# Mutating a nanobody against a Pseudomonas NUDIX protein

The target is a NUDIX domain-containing protein from Pseudomonas.

Target sequence: MSVSKHRPVRAKATIICTHNDKVLLVRRKGAKWKFPSGALAAGEAPIVAAARELWSELSLHCSGLHGTGTVQVGKILHHLFSTEVPDGCRVVLGKRIEACRWVEWAQLSPTMLKPTAAALLSRDLSSLAPFDQQIVE

Starting nanobody (numbered sequentially, not by an antibody scheme): QVQLVESGGGLVQAEGSLRLSCLVSGDLLALFPVGWYRQAPGKQREFVARITADGDTEYADSVRGRFTISKDNSKKTLYLQMGSLQPEDTAVYYCRLTILRAYWGQGTQVTVSS

Predicted complex (target, then binder):
């Protein structure tokens, strides 16, 4: 997928949550799997939006939220973040989330993901932020 | 588990050709960029070539025009076609996949004799 300049319609904070070699996917009713995300409120800093969405939709209080840059997919500008969810943390779903699933990276398939989620992965995420400097496991 | 397994290395004469393969677990090759790095004796590991999930390629200047990176998602295999090999290309070649950290294969030895 090539990135092209579009008029921005919306901005979202999108969070790649990991635990060991697994990534958290969420699904709203009737939808394909995607990463946790939420729209930015007017004037809201993206990291604040990311923290708010993790708490409101997943009951995750996160102290290690790291920004990785931005990726535009269609009309949405995604502010990307990552966080490692510690052992013992439980995900508790908010009312808008039908299901969540921890999936090993090796078990992801392009067909299970919402197209926008797959598009986010096609970027070299390490080149957008210092992910290589984090110890994930 | 994320796993990468290289093969296809060996001894080859200068100006010869060799094709390296890397088997990549799951559908990761279709989702993430992958590449080749190499490490000659006494030197740091260096970038050789990279291919994105969408098929865009990038090469180190030292190999541009001689090496071709490609992949076959259905076979879960990354390739490096190496031509016009020189003794300076002698190295252990590694397959690398980067998600939130780098994953490496075990490496395959390429030795180019003069």
């Amino acid at each position: 997928m090539s990135v092209s300049k579009h008029r921005p319609v919306r901005a979202k904070a999108t969070i790649i949550c990991t635990h060991n070699d697994k990534v958290l996917l969420v699904r709203r009713k009737g939808a394909k799997w995607k990463f946790p995300s939420g729209a930015l409120a007017a004037g809201e800093a993206p990291i604040v939006a990311a923290a708010r969405e993790l708490w409101s939709e997943l009951s995750l209080h996160c102290s290690g939220l790291h920004g990785t840059g931005t990726v535009q997919v269609g009309k949405i500008l995604h502010h990307l973040f990552s966080t490692e969810v510690p052992d013992g943390c439980r995900v508790v779903l908010g009312k808008r989330i039908e299901a969540c699933r921890w999936v090993e990276w090796a078990q992801l398939s392009p067909t299970m993901l919402k197209p926008t989620a797959a598009a986010l992965l096609s970027r070299d995420l390490s080149s957008l932020a210092p992910f290589d400097q984090q110890i994930v496991e | 588990q994320v796993q990468l397994v290289e093969s296809g290395g060996g001894l080859v004469q200068a100006e010869g050709s060799l094709r390296l393969s890397c088997l990549v677990s799951g559908d990761l090759l279709a989702l993430f960029p992958v590449g080749w790095y190499r490490q000659a004796p006494g030197k740091q590991r260096e970038f050789v070539a990279r291919i994105t999930a969408d098929g865009d390629t990038e090469y180190a200047d030292s190999v541009r025009g001689r090496f071709t990176i490609s992949k076959d998602n259905s076979k879960k295999t990354l390739y490096l076609q190496m031509g016009s090999l020189q003794p300076e290309d002698t190295a252990v070649y590694y397959c690398r996949l980067t998600i939130l950290r780098a994953y490496w294969g075990q490496g395959t030895q390429v030795t180019v004799s003069s």

The target–binder complexes described here are models, and every binding outcome is a prediction drawn from them, not a measurement.

## F32M

Q: In the binder's CDR1 loop, F32 rests against the target's helical residues W105 and L121. What happens with F32M?

A: Predicted binding is stronger, and this design becomes the parent, the best so far and the basis for further mutations. M32 keeps only the L121 contact, and binder L100 leaves target W105, but binder L31 gains a backbone hydrogen bond with target S122. The flexible methionine may let the loop settle closer.

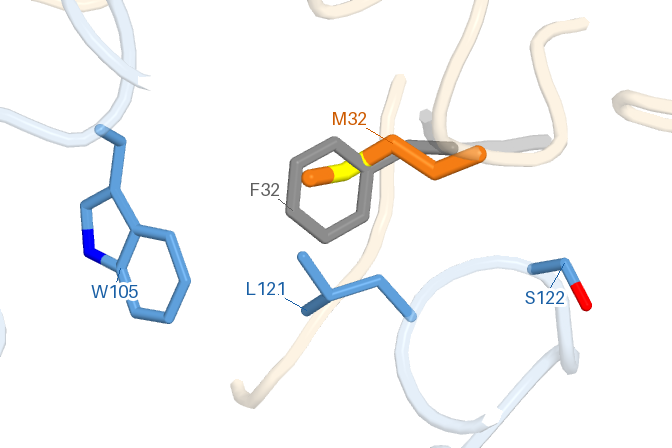
F32M beside target W105, L121 and S122, with the old side chain gray, the new one orange and target residues blue. Only one of the repeated predictions is pictured each time, with dashes for its possible hydrogen bonds; the text goes by what most predictions agree on, which may be fewer bonds.

## L28A and L100F

Q: Binder L28, in CDR1, touches target W105 and A106, while L100, in CDR3, touches target I16 and S82. How does L28A with L100F fare?

A: It scores far below the parent, with no reliable bound arrangement. Lost hydrophobic surface at 28 or extra bulk at 100 could be responsible.

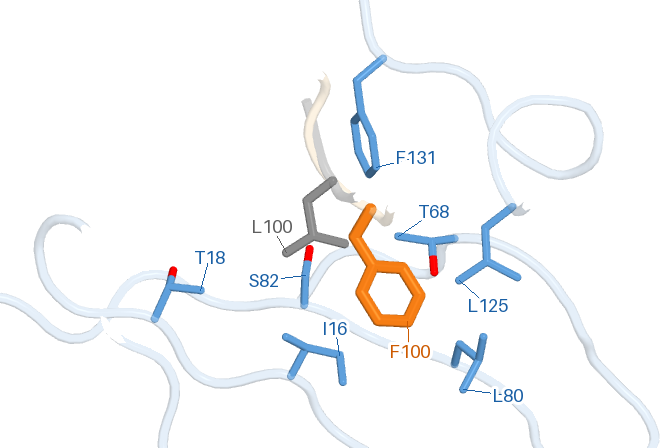
L100F among target residues including I16, T18, S82 and F131.

## R96F and L100F

Q: In CDR3, binder R96 only grazes target I135, and L100 lies against target I16 and S82. What follows from R96F with L100F?

A: Predicted binding is weaker. F96 makes no lasting contact, while F100 keeps both partners and adds target W105. The contacts do not explain the decline, and neither mutation is tested alone.

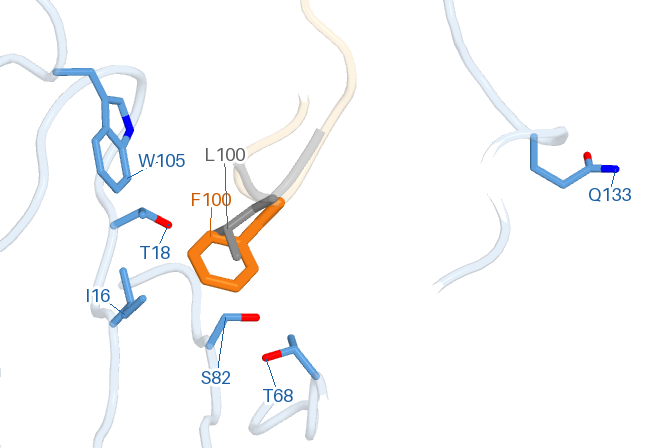
L100F with target I16, S82 and W105 nearby.

## D27I and R96F

Q: Binder D27, in CDR1, meets target S109 and P110, and R96 brushes target I135. What if D27I and R96F make both hydrophobic?

A: Predicted binding is much weaker, and the model finds no convincing placement. Losing two charges may disturb the binder's loops, but the blame cannot be divided.

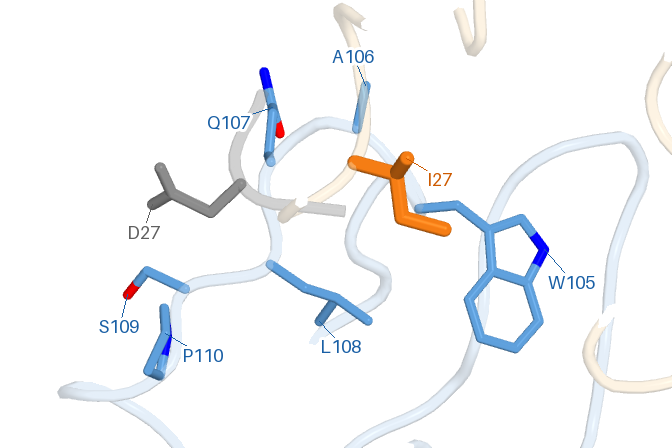
D27I near target S109 and P110, with the variant laid onto the parent's pose.

## T98F and L100Y

Q: In CDR3, binder T98 skims target S126, and L100 contacts target I16 and S82. How do the aromatics of T98F and L100Y perform?

A: The pair scores below the parent. F98 lies against target D124, Y100 meets T18 and S82, and binder M32 reaches target W105. Both rings now have polar partners, which probably repay their bulk poorly.

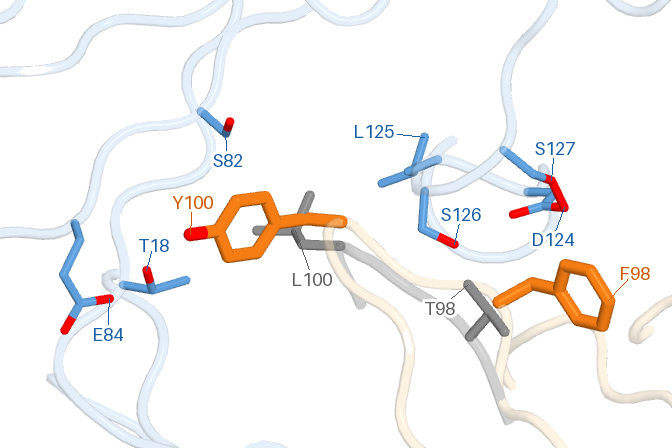
L100Y and T98F near target T18, S82, D124 and S126.

## L31I

Q: Binder L31 nestles against target L108, S109 and P110, and its backbone bonds to S122. What does the isomer swap L31I do?

A: Predicted binding is weaker. I31 keeps every contact and adds target L121, and binder M32, T98 and L100 also gain partners, so the contacts do not account for the result. Isoleucine branches next to the backbone, and this site may prefer leucine's shape.

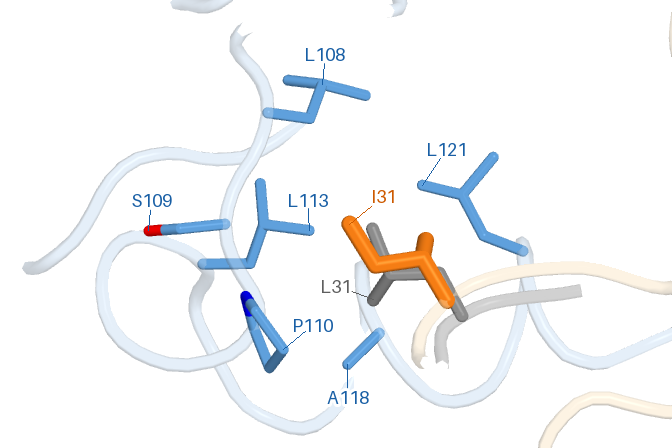
L31I among target L108, S109, P110 and L121.

## A53G

Q: Binder A53, in CDR2, sits against target S122. What happens when A53G removes its methyl group?

A: The design scores about level with the parent, which stays in place. G53 hardly reaches S122, binder Q1 loses its hydrogen bond to target E104, and binder M32 gains target W105. The methyl seems to contribute little.

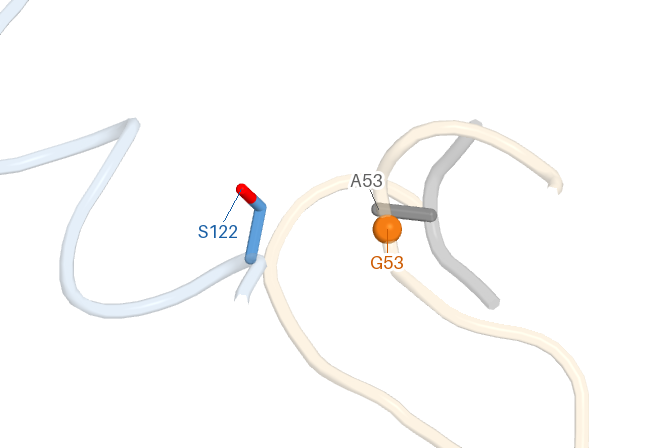
A53G next to target S122.

## L31T and L100S

Q: Binder L31 contacts target L108, S109, P110 and S122, and L100 contacts target I16 and S82. How does L31T with L100S compare?

A: It falls far below the parent in predicted binding and has no dependable pose. Two small polar side chains probably cannot replace the hydrophobic packing of the leucines, though their separate effects are unknown.

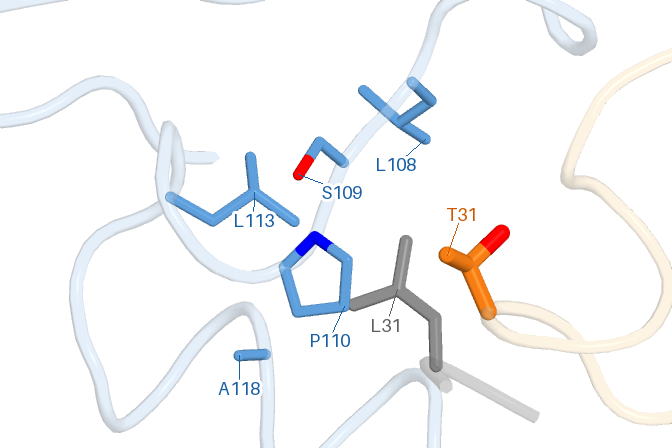
L31T near target L108, S109 and P110.

## D54E and A102K

Q: Binder D54, in CDR2, has no stable target contact, and A102, in CDR3, just reaches target I135. What comes of D54E with A102K?

A: Predicted binding is stronger, making this the new parent. K102 forms a salt bridge with target D21 and hydrogen bonds to the backbone of N20, while its own backbone bonds to D132. E54 lightly touches target S122 and R123.

The pose shifts: binder R50 and T52 gain target L125 and M32 gains W105, while binder L28, I99 and L100 give up target A106, W105 and I16, respectively. A lysine between acidic loops is a plausible source of the gain, but neither mutation is isolated.

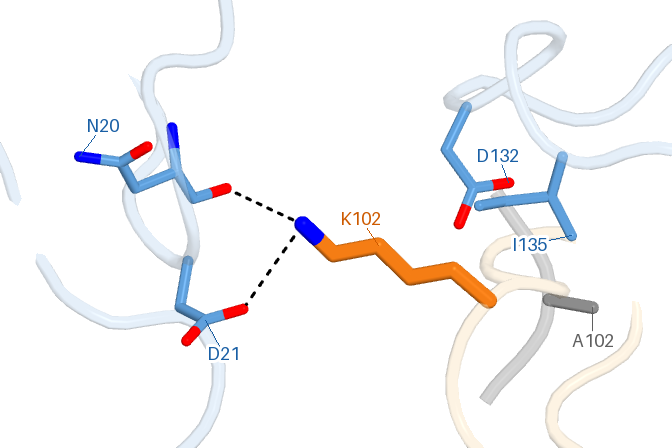
A102K near target N20, D21 and D132, with the old binder laid onto the new pose.

## L28Y and A53Y

Q: Binder L28 now leans on target W105, and A53 on target S122. What is the effect of L28Y with A53Y?

A: The design scores far below the parent and yields no trustworthy pose. Both positions face target helices, where one or both tyrosines may lack room.

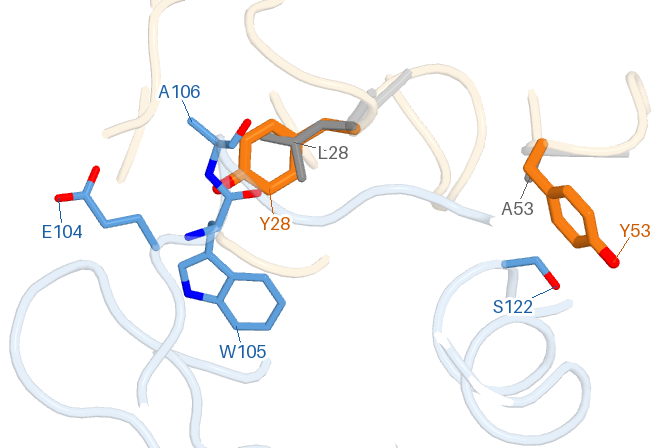
L28Y and A53Y near target W105 and S122, with the variant laid onto the parent's pose.

## L100V

Q: Binder L100 now touches two target aromatics, W105 and F131. What does shortening it with L100V do?

A: Predicted binding is much weaker. The pose moves, and V100 touches target I16 instead. Binder I99 gains target W105 but loses its packing and backbone hydrogen bond with F131, and binder R101 leaves target P130. Leucine's reach and shape appear to hold CDR3 along this target loop.

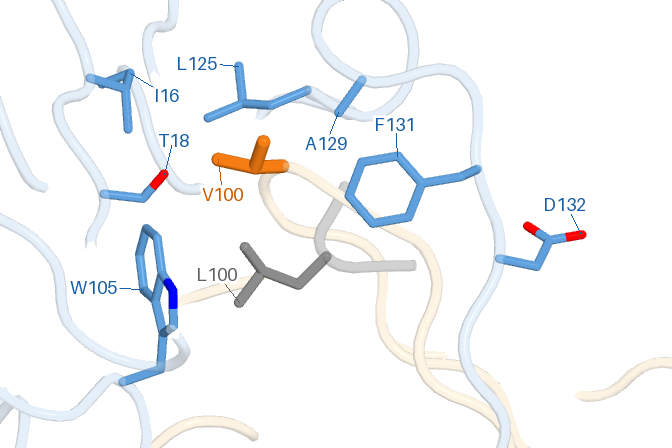
L100V among target I16, W105 and F131.

## P33F and I99V

Q: Binder P33, in CDR1, meets target S122 and R123. Binder I99, in CDR3, contacts target L121, R123 and F131, with a backbone hydrogen bond to F131. How does P33F with I99V fare?

A: It scores far below the parent. In a shifted pose, F33 adds target D124, but V99 merely grazes L125, and binder R50 and T52 lose that residue. New contacts from binder V2 and L28 do not compensate. Losing the F131 attachment probably matters, though either mutation could cause it.

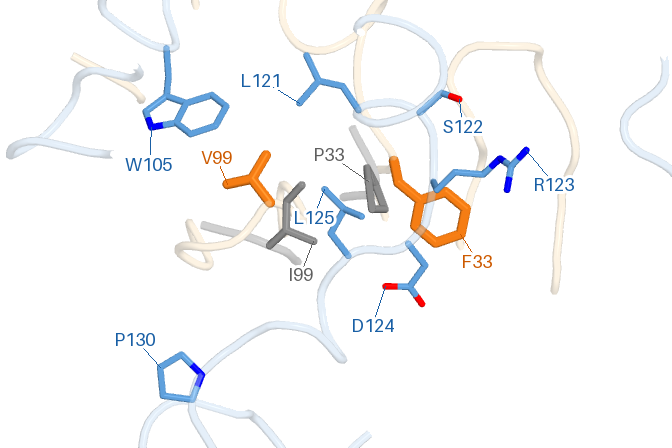
I99V and P33F near target L121, S122, R123, D124 and L125.

## L31G and E54F

Q: Binder L31 touches target L108 and P110 and bonds to the S122 backbone, while E54 brushes target S122 and R123. What about L31G with E54F?

A: Predicted binding is far weaker, with no credible pose. Glycine removes a hydrophobic side chain and loosens CDR1, and phenylalanine puts a ring beside polar residues. Either may contribute.

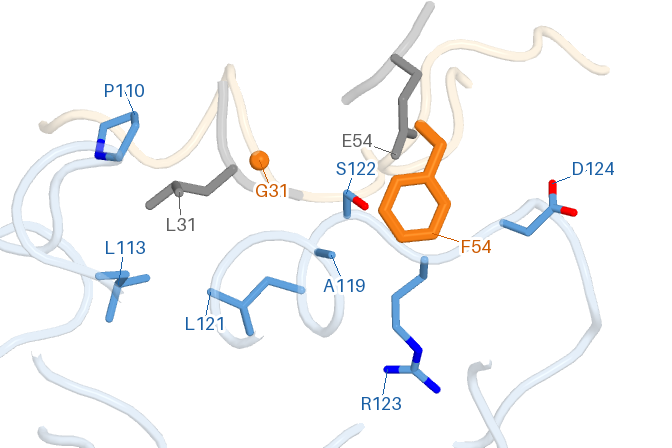
E54F and L31G near target P110, S122 and R123, with the variant laid onto the parent's pose.

## R101T

Q: Binder R101, in CDR3, rests on target P130, and its backbone bonds to target D132. What changes with R101T?

A: Predicted binding is essentially unchanged, and the parent is kept. T101 preserves both interactions and adds a hydrogen bond to D132, while binder E58 comes close to the like-charged target D124. Arginine's length and charge seem dispensable here.

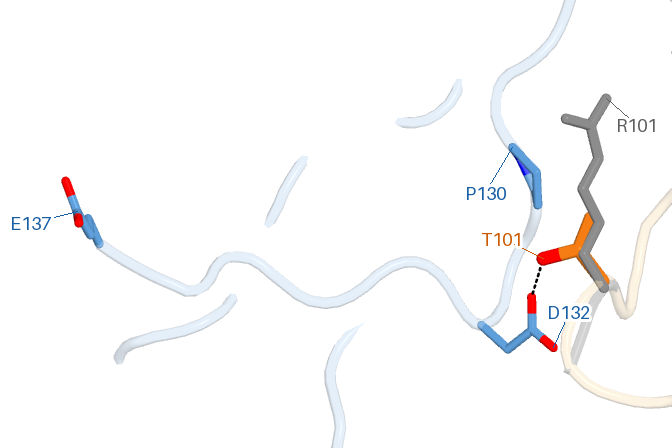
R101T beside target P130 and D132.

## P33S

Q: Binder P33 lies against target S122 and R123. What happens when P33S replaces its rigid ring?

A: This design scores below the parent. S33 makes only a faint contact with target L125. In CDR3, binder I99 loses its packing and hydrogen bond with target F131, and R101 loses its bond to target D132. Proline may set a CDR1 shape that also supports CDR3.

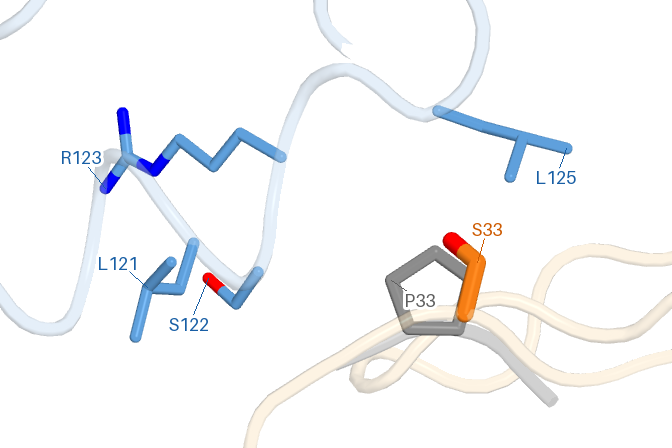
P33S near target S122, R123 and L125.

## E58K

Q: Binder E58, in CDR2, touches target L125. What does the charge reversal E58K do?

A: Predicted binding is stronger, and the design takes over as parent. K58 itself only skims target S126, but binder R50 forms a salt bridge with target D124. Binder P33 gains target L125 as R50 and T52 release it, E54 settles against target S122, and I99 leaves target L121. The benefit is probably electrostatic, since a negative charge near D124 gives way to a positive one.

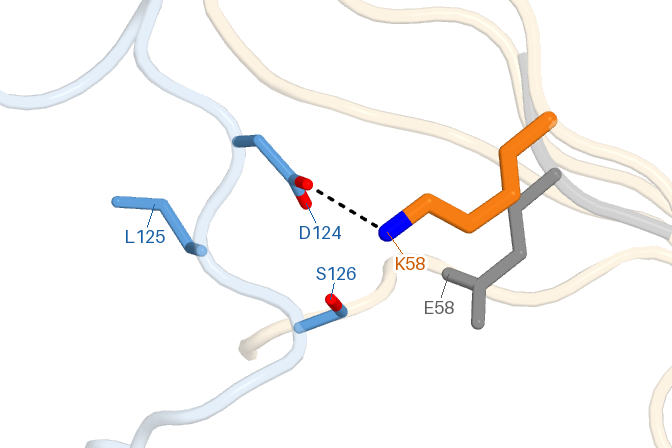
E58K near target D124, L125 and S126.

## L31I and M32I

Q: Binder L31 now contacts target L108, P110 and L121, and M32 contacts target W105. How does L31I with M32I perform?

A: Predicted binding is much weaker. I31 keeps its partners and adds target S109, while I32 trades W105 for L121. The contacts alone do not explain so large a drop. L31I already scores below an earlier parent, and a second β-branched residue may strain the loop further.

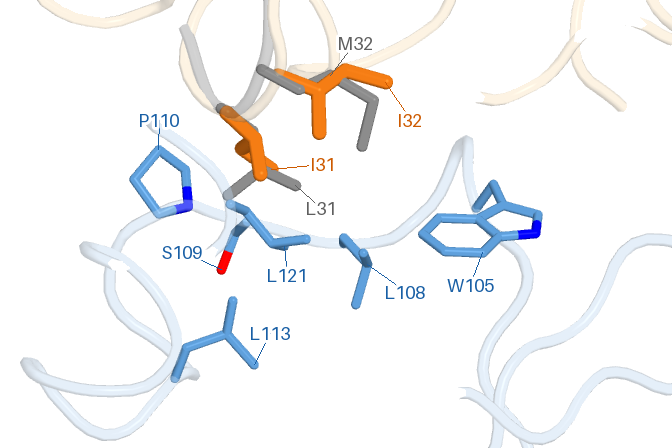
L31I and M32I among target W105, L108, P110 and L121.

## L31Y

Q: Binder L31 sits among target L108, P110 and L121. What results from L31Y?

A: The design scores far below the parent, and no well-defined complex emerges. Tyrosine is probably too large for a site that seems to fit leucine closely.

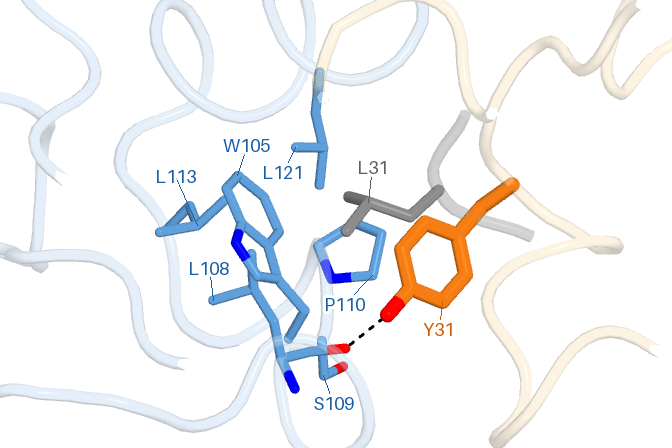
L31Y among target L108, P110, L113 and L121.

## The best design

The best design carries F32M, D54E, E58K and A102K. Its predicted binding is much stronger than that of the starting nanobody, and its interface is modeled with confidence.

Final sequence: QVQLVESGGGLVQAEGSLRLSCLVSGDLLALMPVGWYRQAPGKQREFVARITAEGDTKYADSVRGRFTISKDNSKKTLYLQMGSLQPEDTAVYYCRLTILRKYWGQGTQVTVSS

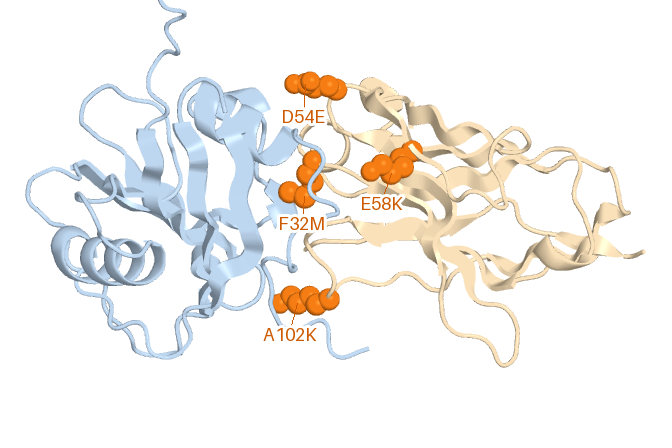
The final complex, with the target pale blue, the binder pale orange and the side chains that differ from the start as orange spheres.

## What this target wants

The predictions favor a hydrophobic center with closely fitted side chains. In CDR1, binder L31 meets target L108, P110 and L121, while L28 and M32 cover target W105. Methionine is preferred to phenylalanine at 32, and proline to serine at 33. In CDR3, binder L100 spans target W105 and F131, and I99 lies along the target's L125–F131 loop with a backbone hydrogen bond to F131.

Around this center, the predictions favor complementary charges. Binder K102 and Y103 engage target D21, binder R50 pairs with target D124, and binder E54 pairs with target R123. Lysine is preferred to glutamate at binder position 58. Positions 53 and 101 are more forgiving, accepting glycine and threonine, respectively.

The models argue against replacing binder L31 or L100, even with similar residues, and against a negative charge at 58, near target D124. Every design that introduces an aromatic residue scores below its parent, although most carry a second mutation. Extra contacts alone are a poor guide to stronger predicted binding.